Side-chain changes in a minibinder designed against a Flavobacteriaceae ubiquitin-like domain

The target is a ubiquitin-like domain-containing protein from Flavobacteriaceae, and the sequence used may be a single domain of it. The site spans the edge of a β-sheet, an adjacent helix and the neighboring loops. The binder has 76 residues in three helices. All structures and effects on binding are computed, not measured.

Target sequence: MADVTVNFKHPTDGRVISVTLDDSMTGQEVIGELIANEFVPASSEGYNIAIKGGRQLTNGKTLLENEVKDNDTIRVIPATDAGNITF

Starting binder sequence: SEDRELERRIYVRSALFMARRYIGMLKGKGRREGERYLERMERLAAILRERISAEDVEAFMALFREFRAFFRANVQ

Predicted starting complex, target first:
């Protein structure tokens, strides 16, 4: 286990925060902390997170297992944007 | 700024979340990992004393003392 510092990009306003996390946190736990600390609002549809450049993290795996590296930018993606493009 | 405060809050709260998990893992497993985490928490405590409010440091130090006591009691 070690620390990893990543940049989270907000899904709608482009705001970026730089956060240091334990690399044994899972993707789902990271999403939970972003919601609990009000970086993003709670959503019944949920969120996914993806490393800039296209790879989506597996929410059940740790940041280490997802091969997250220091200074990676991670996009926060509302599940409705990923799965529903209707008006 | 609000972003720096948010970054600090996520850092502190996630560290507390993980400390609680690692206390659970020390029940005869992960002795080497527990030692690494204790060192990590000591470094974080030093940084937090220099960078954030006394209330947040106190909350972190209370959890650190609990973790250290548990580790000492369960590592023979």
């Amino acid at each position: 286990m070690a620390d990893v510092t990543v940049n989270f990009k907000h899904p709608t306003d482009g705001r970026v925060i730089s956060v240091t996390l334990d690399d044994s946190m899972t993707g789902q736990e990271v999403i939970g902390e972003l919601i609990a600390n009000e970086f993003v609002p709670a959503s019944s549809e949920g969120y996914n997170i993806a490393i800039k450049g296209g790879r989506q993290l597996t929410n059940g795996k740790t940041l280490l297992e997802n091969e997250v590296k220091d200074n990676d930018t991670i996009r926060v993606i509302p599940a409705t944007d990923a799965g529903n493009i209707t008006f | 700024s609000e972003d720096r405060e948010l970054e600090r809050r996520i850092y502190v709260r996630s560290a507390l979340f993980m400390a609680r998990r690692y206390i659970g893992m020390l029940k005869g497993k992960g002795r080497r990992e527990g030692e690494r985490y204790l060192e990590r928490m000591e470094r974080l405590a030093a940084i937090l004393r220099e960078r954030i409010s006394a209330e947040d440091v106190e909350a972190f130090m209370a959890l650190f003392r609990e973790f250290r006591a548990f580790f000492r009691a369960n590592v023979q």

In the starting model, binder helix 1 lies along the target strand containing Ile17 to Asp22 and the target helix bearing Glu29 and Asn37. Binder helix 2 reaches the target's amino terminus. Every change is made in the binder, and each trial is compared with the parent, the best design up to that point. Changes are carried forward only when the variant replaces the parent.

Trial 1 introduces L6V and F17Y. Predicted target engagement is greatly reduced relative to the parent, and the variant has no reliable docked model. In helix 1 of the parent, Leu6 rests on target Ile17, Asn37 and Phe39, while Phe17 lies against target Glu29. The shorter valine may fall short of its hydrophobic partners, and tyrosine adds a hydroxyl that needs accommodating. Either could be responsible.

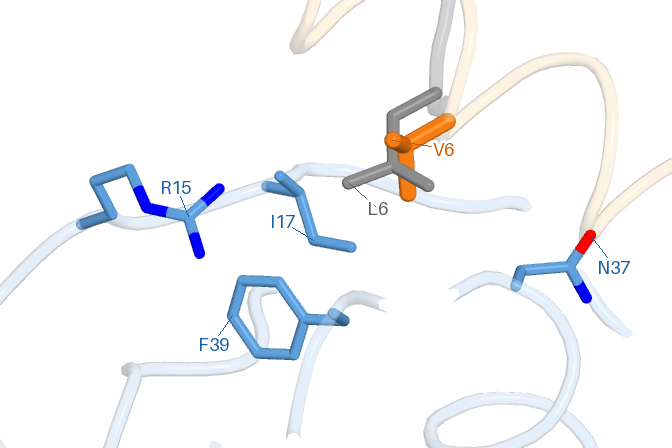
L6V beside target Arg15, Ile17, Asn37 and Phe39, with the old side chain in gray, the new one in orange and target residues in blue. Dashes in these pictures mark polar contacts in a single prediction; the text counts only contacts that most of the models share.

In trial 2, I10V and R21D leave the predicted hold on the target far looser, with no convincing bound arrangement. Binder Ile10 normally packs against target Val19 and Asn37, and Arg21 forms a salt bridge with target Glu29. Valine removes a methyl group from the first contact, while aspartate probably turns the second from attraction into repulsion.

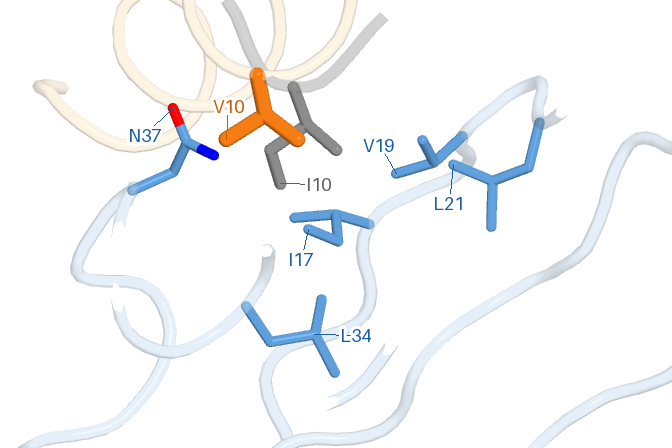
I10V overlaid on the parent's pose, near target Ile17, Val19, Leu34 and Asn37.

In trial 3, predicted binding after R13N, R21Q, E33P and R40F deteriorates sharply, and the binder cannot be placed with confidence. In the parent, Arg13 hydrogen-bonds to target Asn37, Arg21 pairs with target Glu29, and Arg40 pairs with target Asp3 and Asp22. Stripping these positive charges plausibly suits an acidic surface poorly. The binder's own Glu33 only grazes target Met1, but proline there could distort helix 2.

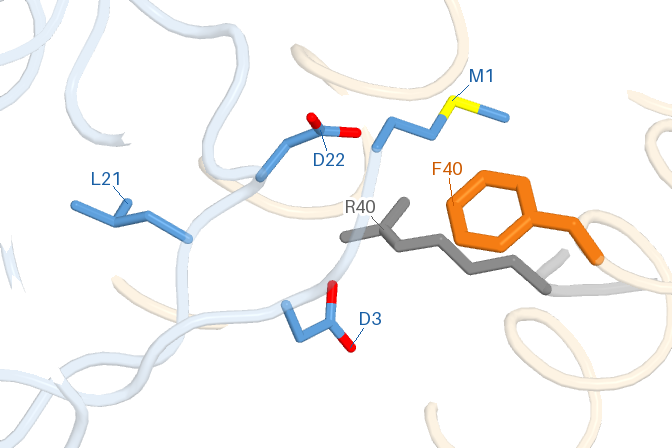
R40F overlaid on the parent's pose, near target Met1, Asp3, Leu21 and Asp22.

Trial 4 combines D3E, E7M, R13Q and M18N. For predicted binding, the set is strongly detrimental, yielding no dependable complex. In the parent, binder Asp3 pairs with target Arg15, Glu7 packs against target Ile17 and Ser18 and hydrogen-bonds to the Ser18 backbone, and Met18 covers target Asp22, Ser24 and Met25. Methionine cannot reproduce the Glu7 bond, asparagine offers less nonpolar surface than Met18, and glutamine may not reach target Asn37 as Arg13 does. Their separate effects are unresolved.

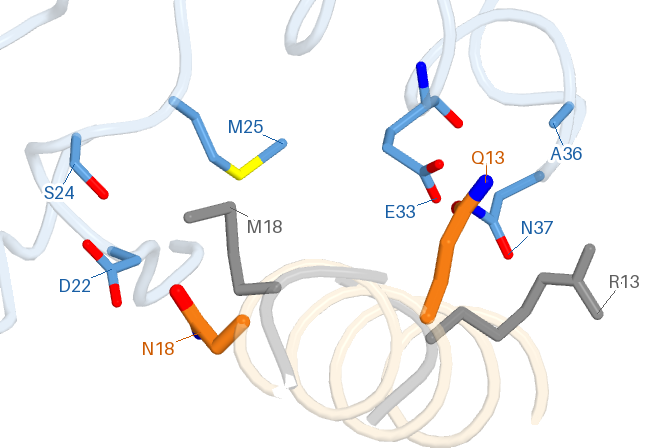
M18N and R13Q overlaid on the parent's pose, near target Asp22, Ser24, Met25, Glu33 and Asn37.

Trial 5 introduces E7Q, S14F, Y22F and Y37F. Modelled engagement falls far below that of the parent, and the docking is unreliable. Binder Ser14 sits against target Met25, where a phenyl ring may not fit. Y22F deletes the hydroxyl that bonds to target Asp22, and E7Q neutralizes the group facing the strand edge. Y37F keeps the ring at a position that touches target Met1 and seems the mildest change.

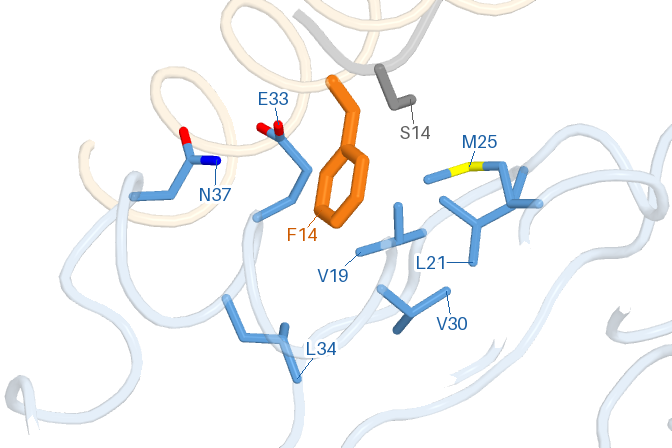
S14F among target Val19, Leu21, Met25, Val30, Glu33 and Leu34.

In trial 6, R9K, F17M, L48V and A73K leave the predicted hold tighter, and the variant becomes the parent. Met17 keeps the contact that Phe17 made with target Glu29 and also reaches target Met25, perhaps because a flexible chain follows this surface better than a rigid ring. Lys9 gives up the hydrogen bonds of Arg9 to target Asn37 and only brushes it. Positions 48 and 73 have no stable target contact before or after.

Elsewhere, binder Arg13 gains packing and a salt bridge with target Glu33, and Arg40 gains contact with target Met1, while binder Asp3 no longer packs on target Arg15. The gain cannot be assigned to one change.

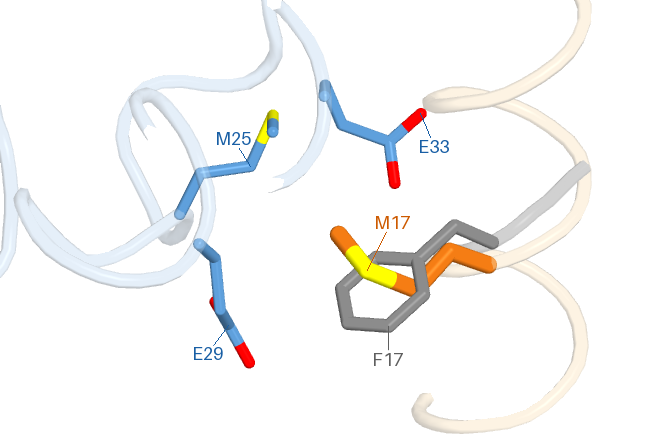
F17M beside target Met25, Glu29 and Glu33.

In trial 7, predicted binding after E7R and R36N worsens greatly, leaving no trustworthy pose. Binder Arg36, in helix 2, makes only glancing contact with target Met1, so suspicion falls on position 7. A carboxylate can accept a hydrogen bond from an exposed backbone NH, as Glu7 probably does at target Ser18, whereas the arginine side chain is a donor.

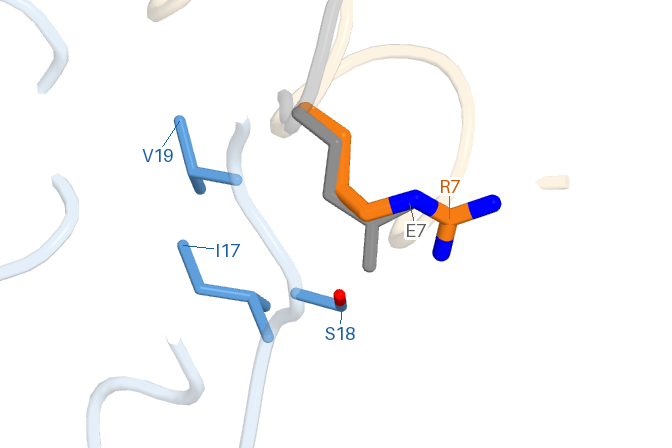
E7R beside target Ile17, Ser18 and Val19.

Trial 8 pairs E7K with K9I. The combination is highly detrimental to predicted binding, and no confident complex emerges. Binder Lys9 has little contact with target Asn37 to lose, although isoleucine puts a hydrophobic group at a probably exposed position. Lysine at position 7, like arginine, cannot accept a bond from the target Ser18 backbone, which offers a common explanation for both results.

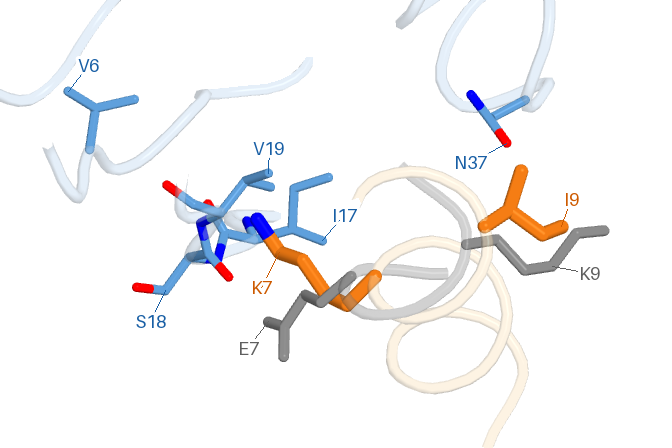
E7K and K9I overlaid on the parent's pose, near target Ile17, Ser18, Val19 and Asn37.

Trial 9 introduces E7Q, S14Y, R36H and Y37M. Computed engagement is much reduced, with the binder's placement uncertain. Positions 36 and 37 contact only Met1 at the target's terminus. The more central changes echo trial 5, replacing Glu7 with a neutral and generally weaker acceptor and Ser14 with a large ring. Both remain plausible causes.

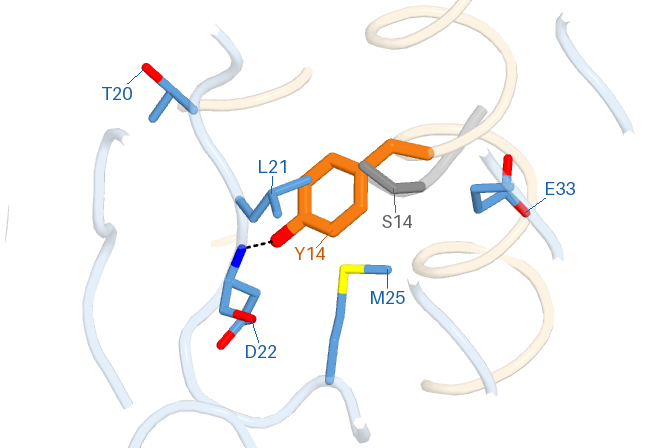
S14Y near target Thr20, Leu21, Asp22, Met25 and Glu33.

In trial 10, I10N and R13A leave the modelled hold far weaker, without a credible docked arrangement. Asparagine puts a polar amide where Ile10 met the nonpolar target Val19. Alanine is too short to keep the packing of Arg13 on target Glu33 and Ala36, and cannot form its salt bridge with Glu33. Adjacent turns of helix 1 thus probably lose their grip together.

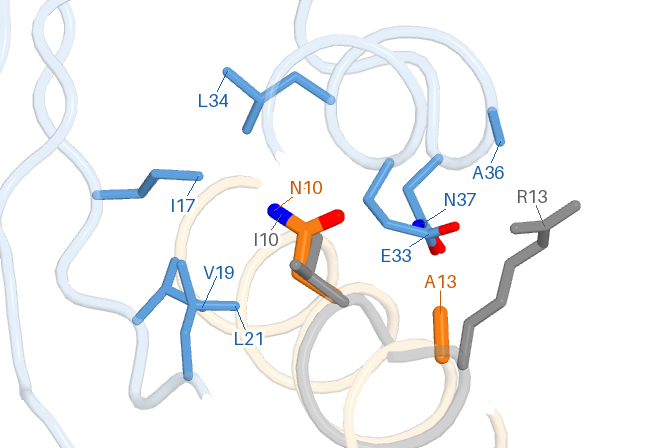
I10N and R13A overlaid on the parent's pose, near target Val19, Glu33, Leu34, Ala36 and Asn37.

In trial 11, predicted binding after I10A and R43T declines steeply, and no reliable complex is obtained. Binder Arg43, in helix 2, is only marginally in contact with target Asp3. The likelier cause is a gap left by alanine against target Val19 and Asn37. Together with the valine and asparagine variants, this suggests that position 10 needs both bulk and hydrophobicity.

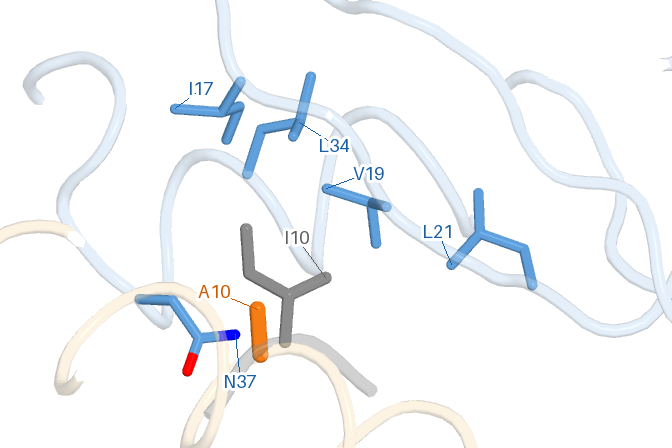
I10A overlaid on the parent's pose, near target Ile17, Val19, Leu21, Leu34 and Asn37.

Trial 12 makes F60L and F64Y in helix 3. For predicted binding, the pair is strongly beneficial, and the variant becomes the parent. Neither phenylalanine had a stable target contact, nor does Leu60. Tyr64, however, packs against target Asp22 and hydrogen-bonds to it, its added hydroxyl being a suitable donor for a carboxylate.

Binder Tyr22 also gains packing on target Asp22 and a hydrogen bond to target Ser24, and Met61 meets target Thr20. In helix 2, Tyr37 loses contact with target Met1, and Arg40 with target Met1 and Ala2. Helix 3 appears to take over this end of the site. Tyr64 is the most direct explanation, but Leu60 may help by repacking the binder's core.

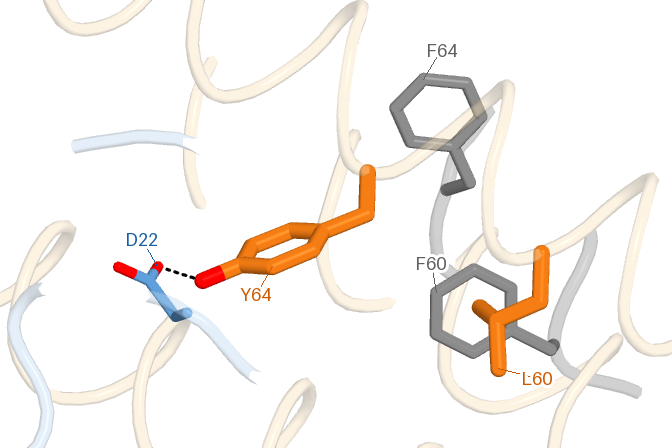
F64Y and F60L with target Asp22, showing the previous binder overlaid on the new pose.

Trial 13 introduces S14F and R68H. Predicted engagement drops far below that of the parent, and the pose is no longer dependable. Binder Ser14 fits against target Met25 and Glu33, so a ring again risks crowding. Arg68, in helix 3, packs on target Met1 and Ala2 and forms salt bridges with target Asp3 and Asp22. The shorter, mostly neutral histidine is unlikely to replace those interactions.

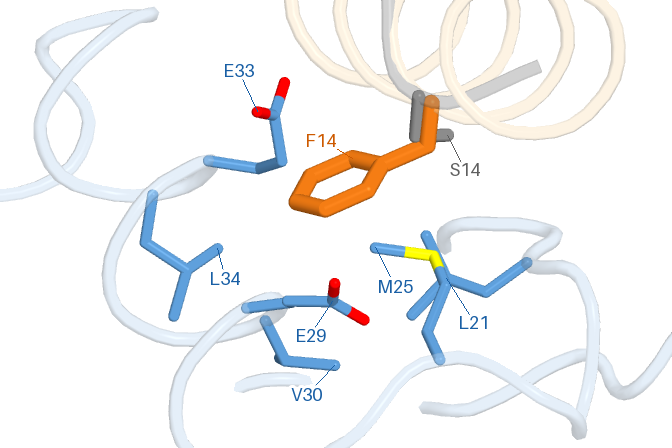
S14F overlaid on the parent's pose, near target Leu21, Met25, Glu29, Val30, Glu33 and Leu34.

In trial 14, L6Y and Y11T leave the predicted hold looser, though a bound pose persists. Tyr6 keeps contact with target Phe39 and gains Glu38, but loses the target Ile17 and Asn37 contacts made by Leu6. Thr11 only skims target Val19 and Thr20, whereas Tyr11 packed on Thr20. Packing is also lost between binder Ser14 and target Glu33, Met61 and target Thr20, and Tyr64 and target Asp22. A larger residue at one position and a smaller one nearby may seat the whole binder less well.

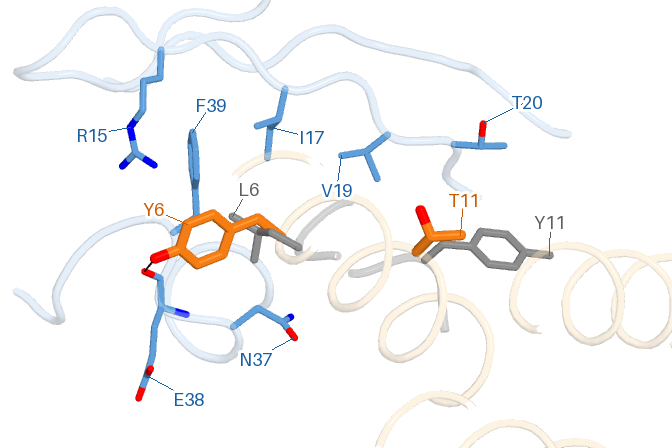
L6Y and Y11T near target Ile17, Val19, Thr20, Asn37, Glu38 and Phe39.

In trial 15, predicted binding after E7L and M18R deteriorates greatly, with no well-supported complex. Leucine cannot make the bond from Glu7 to the target Ser18 backbone. Arginine might seem suited to nearby target Asp22, but Met18 packs closely on that residue, Ser24 and Met25, where a bulky charged group may fit poorly. The accompanying loss of Glu7 prevents a separate verdict.

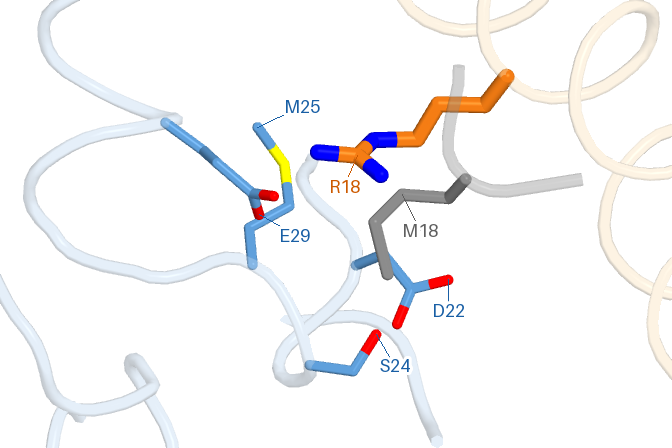
M18R beside target Asp22, Ser24, Met25 and Glu29.

Trial 16 makes D3A and R4I at the start of helix 1. The pair is beneficial for predicted binding, and the variant becomes the parent. Binder Asp3 formed a salt bridge with target Arg15 and packed on target Ile17, whereas Ala3 only grazes Ile17. Position 4 has no lasting target contact in either form. The contacts do not explain the gain, but the peripheral salt bridge appears dispensable.

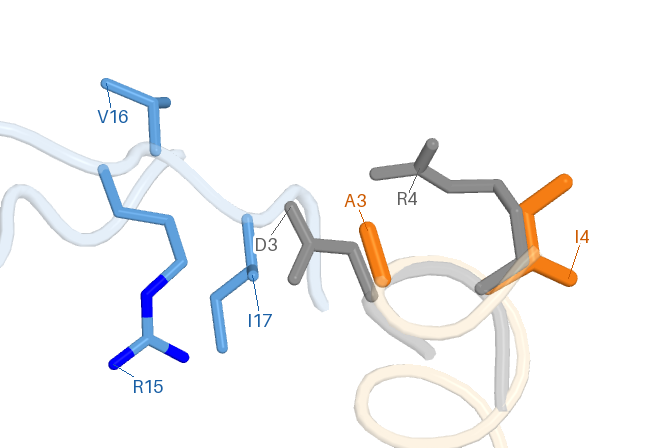
D3A and R4I near target Arg15, Val16 and Ile17.

Trial 17 introduces K9R and E42K. Predicted engagement is comparable to that of the parent, which is retained. Like Lys9, the restored Arg9 only brushes target Asn37, and it does not recover its original hydrogen bonds. Position 42, in helix 2, makes no stable target contact as glutamate or lysine, consistent with the neutral result.

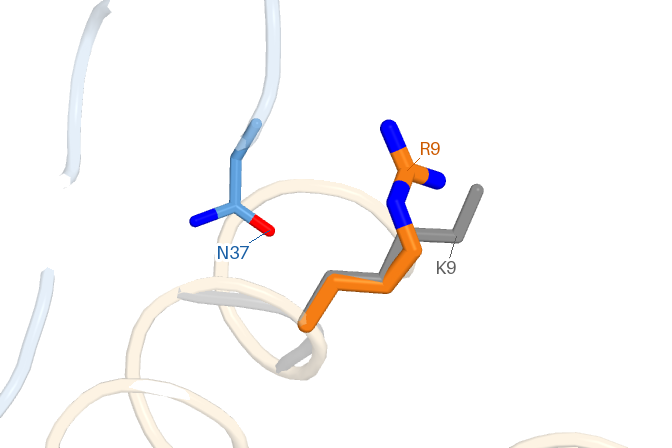
K9R beside target Asn37.

In trial 18, E7L, K9A, I10N and R21Y leave the predicted hold far looser, and the binder is not docked with confidence. Lys9 contributes little contact, but the other changes remove the groups through which Glu7 bonds to target Ser18, Ile10 packs on target Val19, and Arg21 pairs with target Glu29. Arg21 also hydrogen-bonds to the target Ser24 backbone, a dual role that tyrosine is unlikely to fill.

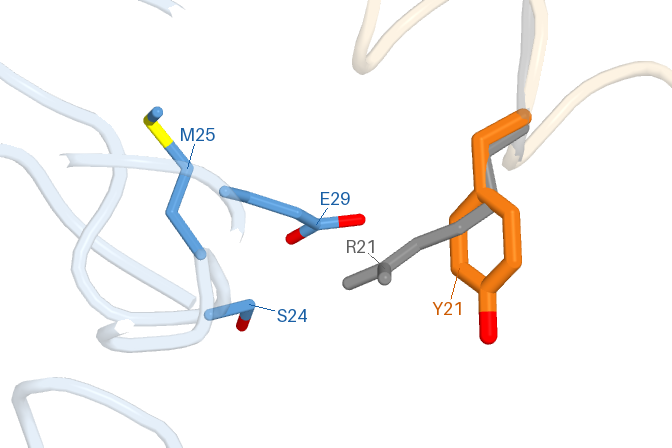
R21Y overlaid on the parent's pose, near target Ser24, Met25 and Glu29.

The best design is the variant from trial 16, carrying D3A, R4I, R9K, F17M, L48V, F60L, F64Y and A73K. Its interface is modelled with confidence, and its predicted binding is far better than that of the starting design.

Final binder sequence: SEAIELERKIYVRSALMMARRYIGMLKGKGRREGERYLERMERLAAIVRERISAEDVEALMALYREFRAFFRKNVQ

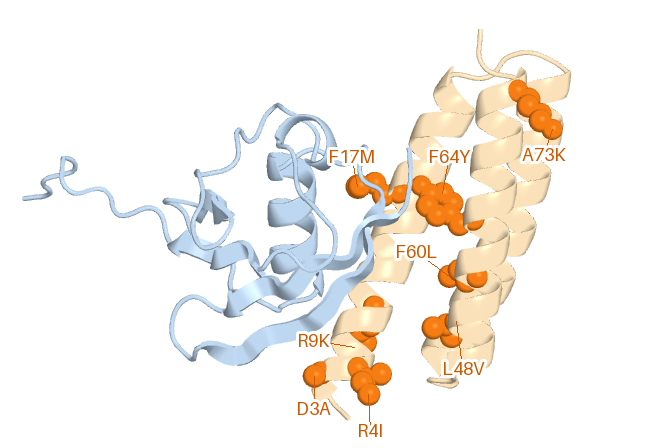
The final complex, with the target in pale blue, the binder in pale orange and side chains that differ from the start as orange spheres.

Because every trial combines changes, preferences at single positions are inferences. Along the target strand, the predictions favor a binder with leucine at position 6 against target Ile17 and Phe39, glutamate at 7 for the Ser18 backbone, isoleucine at 10 against Val19, and tyrosine at 11 over Thr20. Around target Met25, they favor a small residue at binder position 14 and flexible methionines at 17 and 18.

The target's acidic residues appear to want cations and hydrogen-bond donors. Binder Arg13 and Arg21 meet target Glu33 and Glu29, Tyr22 and Tyr64 bond to target Asp22, Arg65 pairs with target Asp3, and Arg68 pairs with both aspartates. Binder Met61 and Phe71 add packing on target Thr20 and Met1, respectively. Binder positions 3, 4, 9 and 42 tolerate some variation. The predictions disfavor variants that replace Glu7, shrink Ile10 or make it polar, put a ring at position 14, or remove the arginines facing the target's acidic side chains.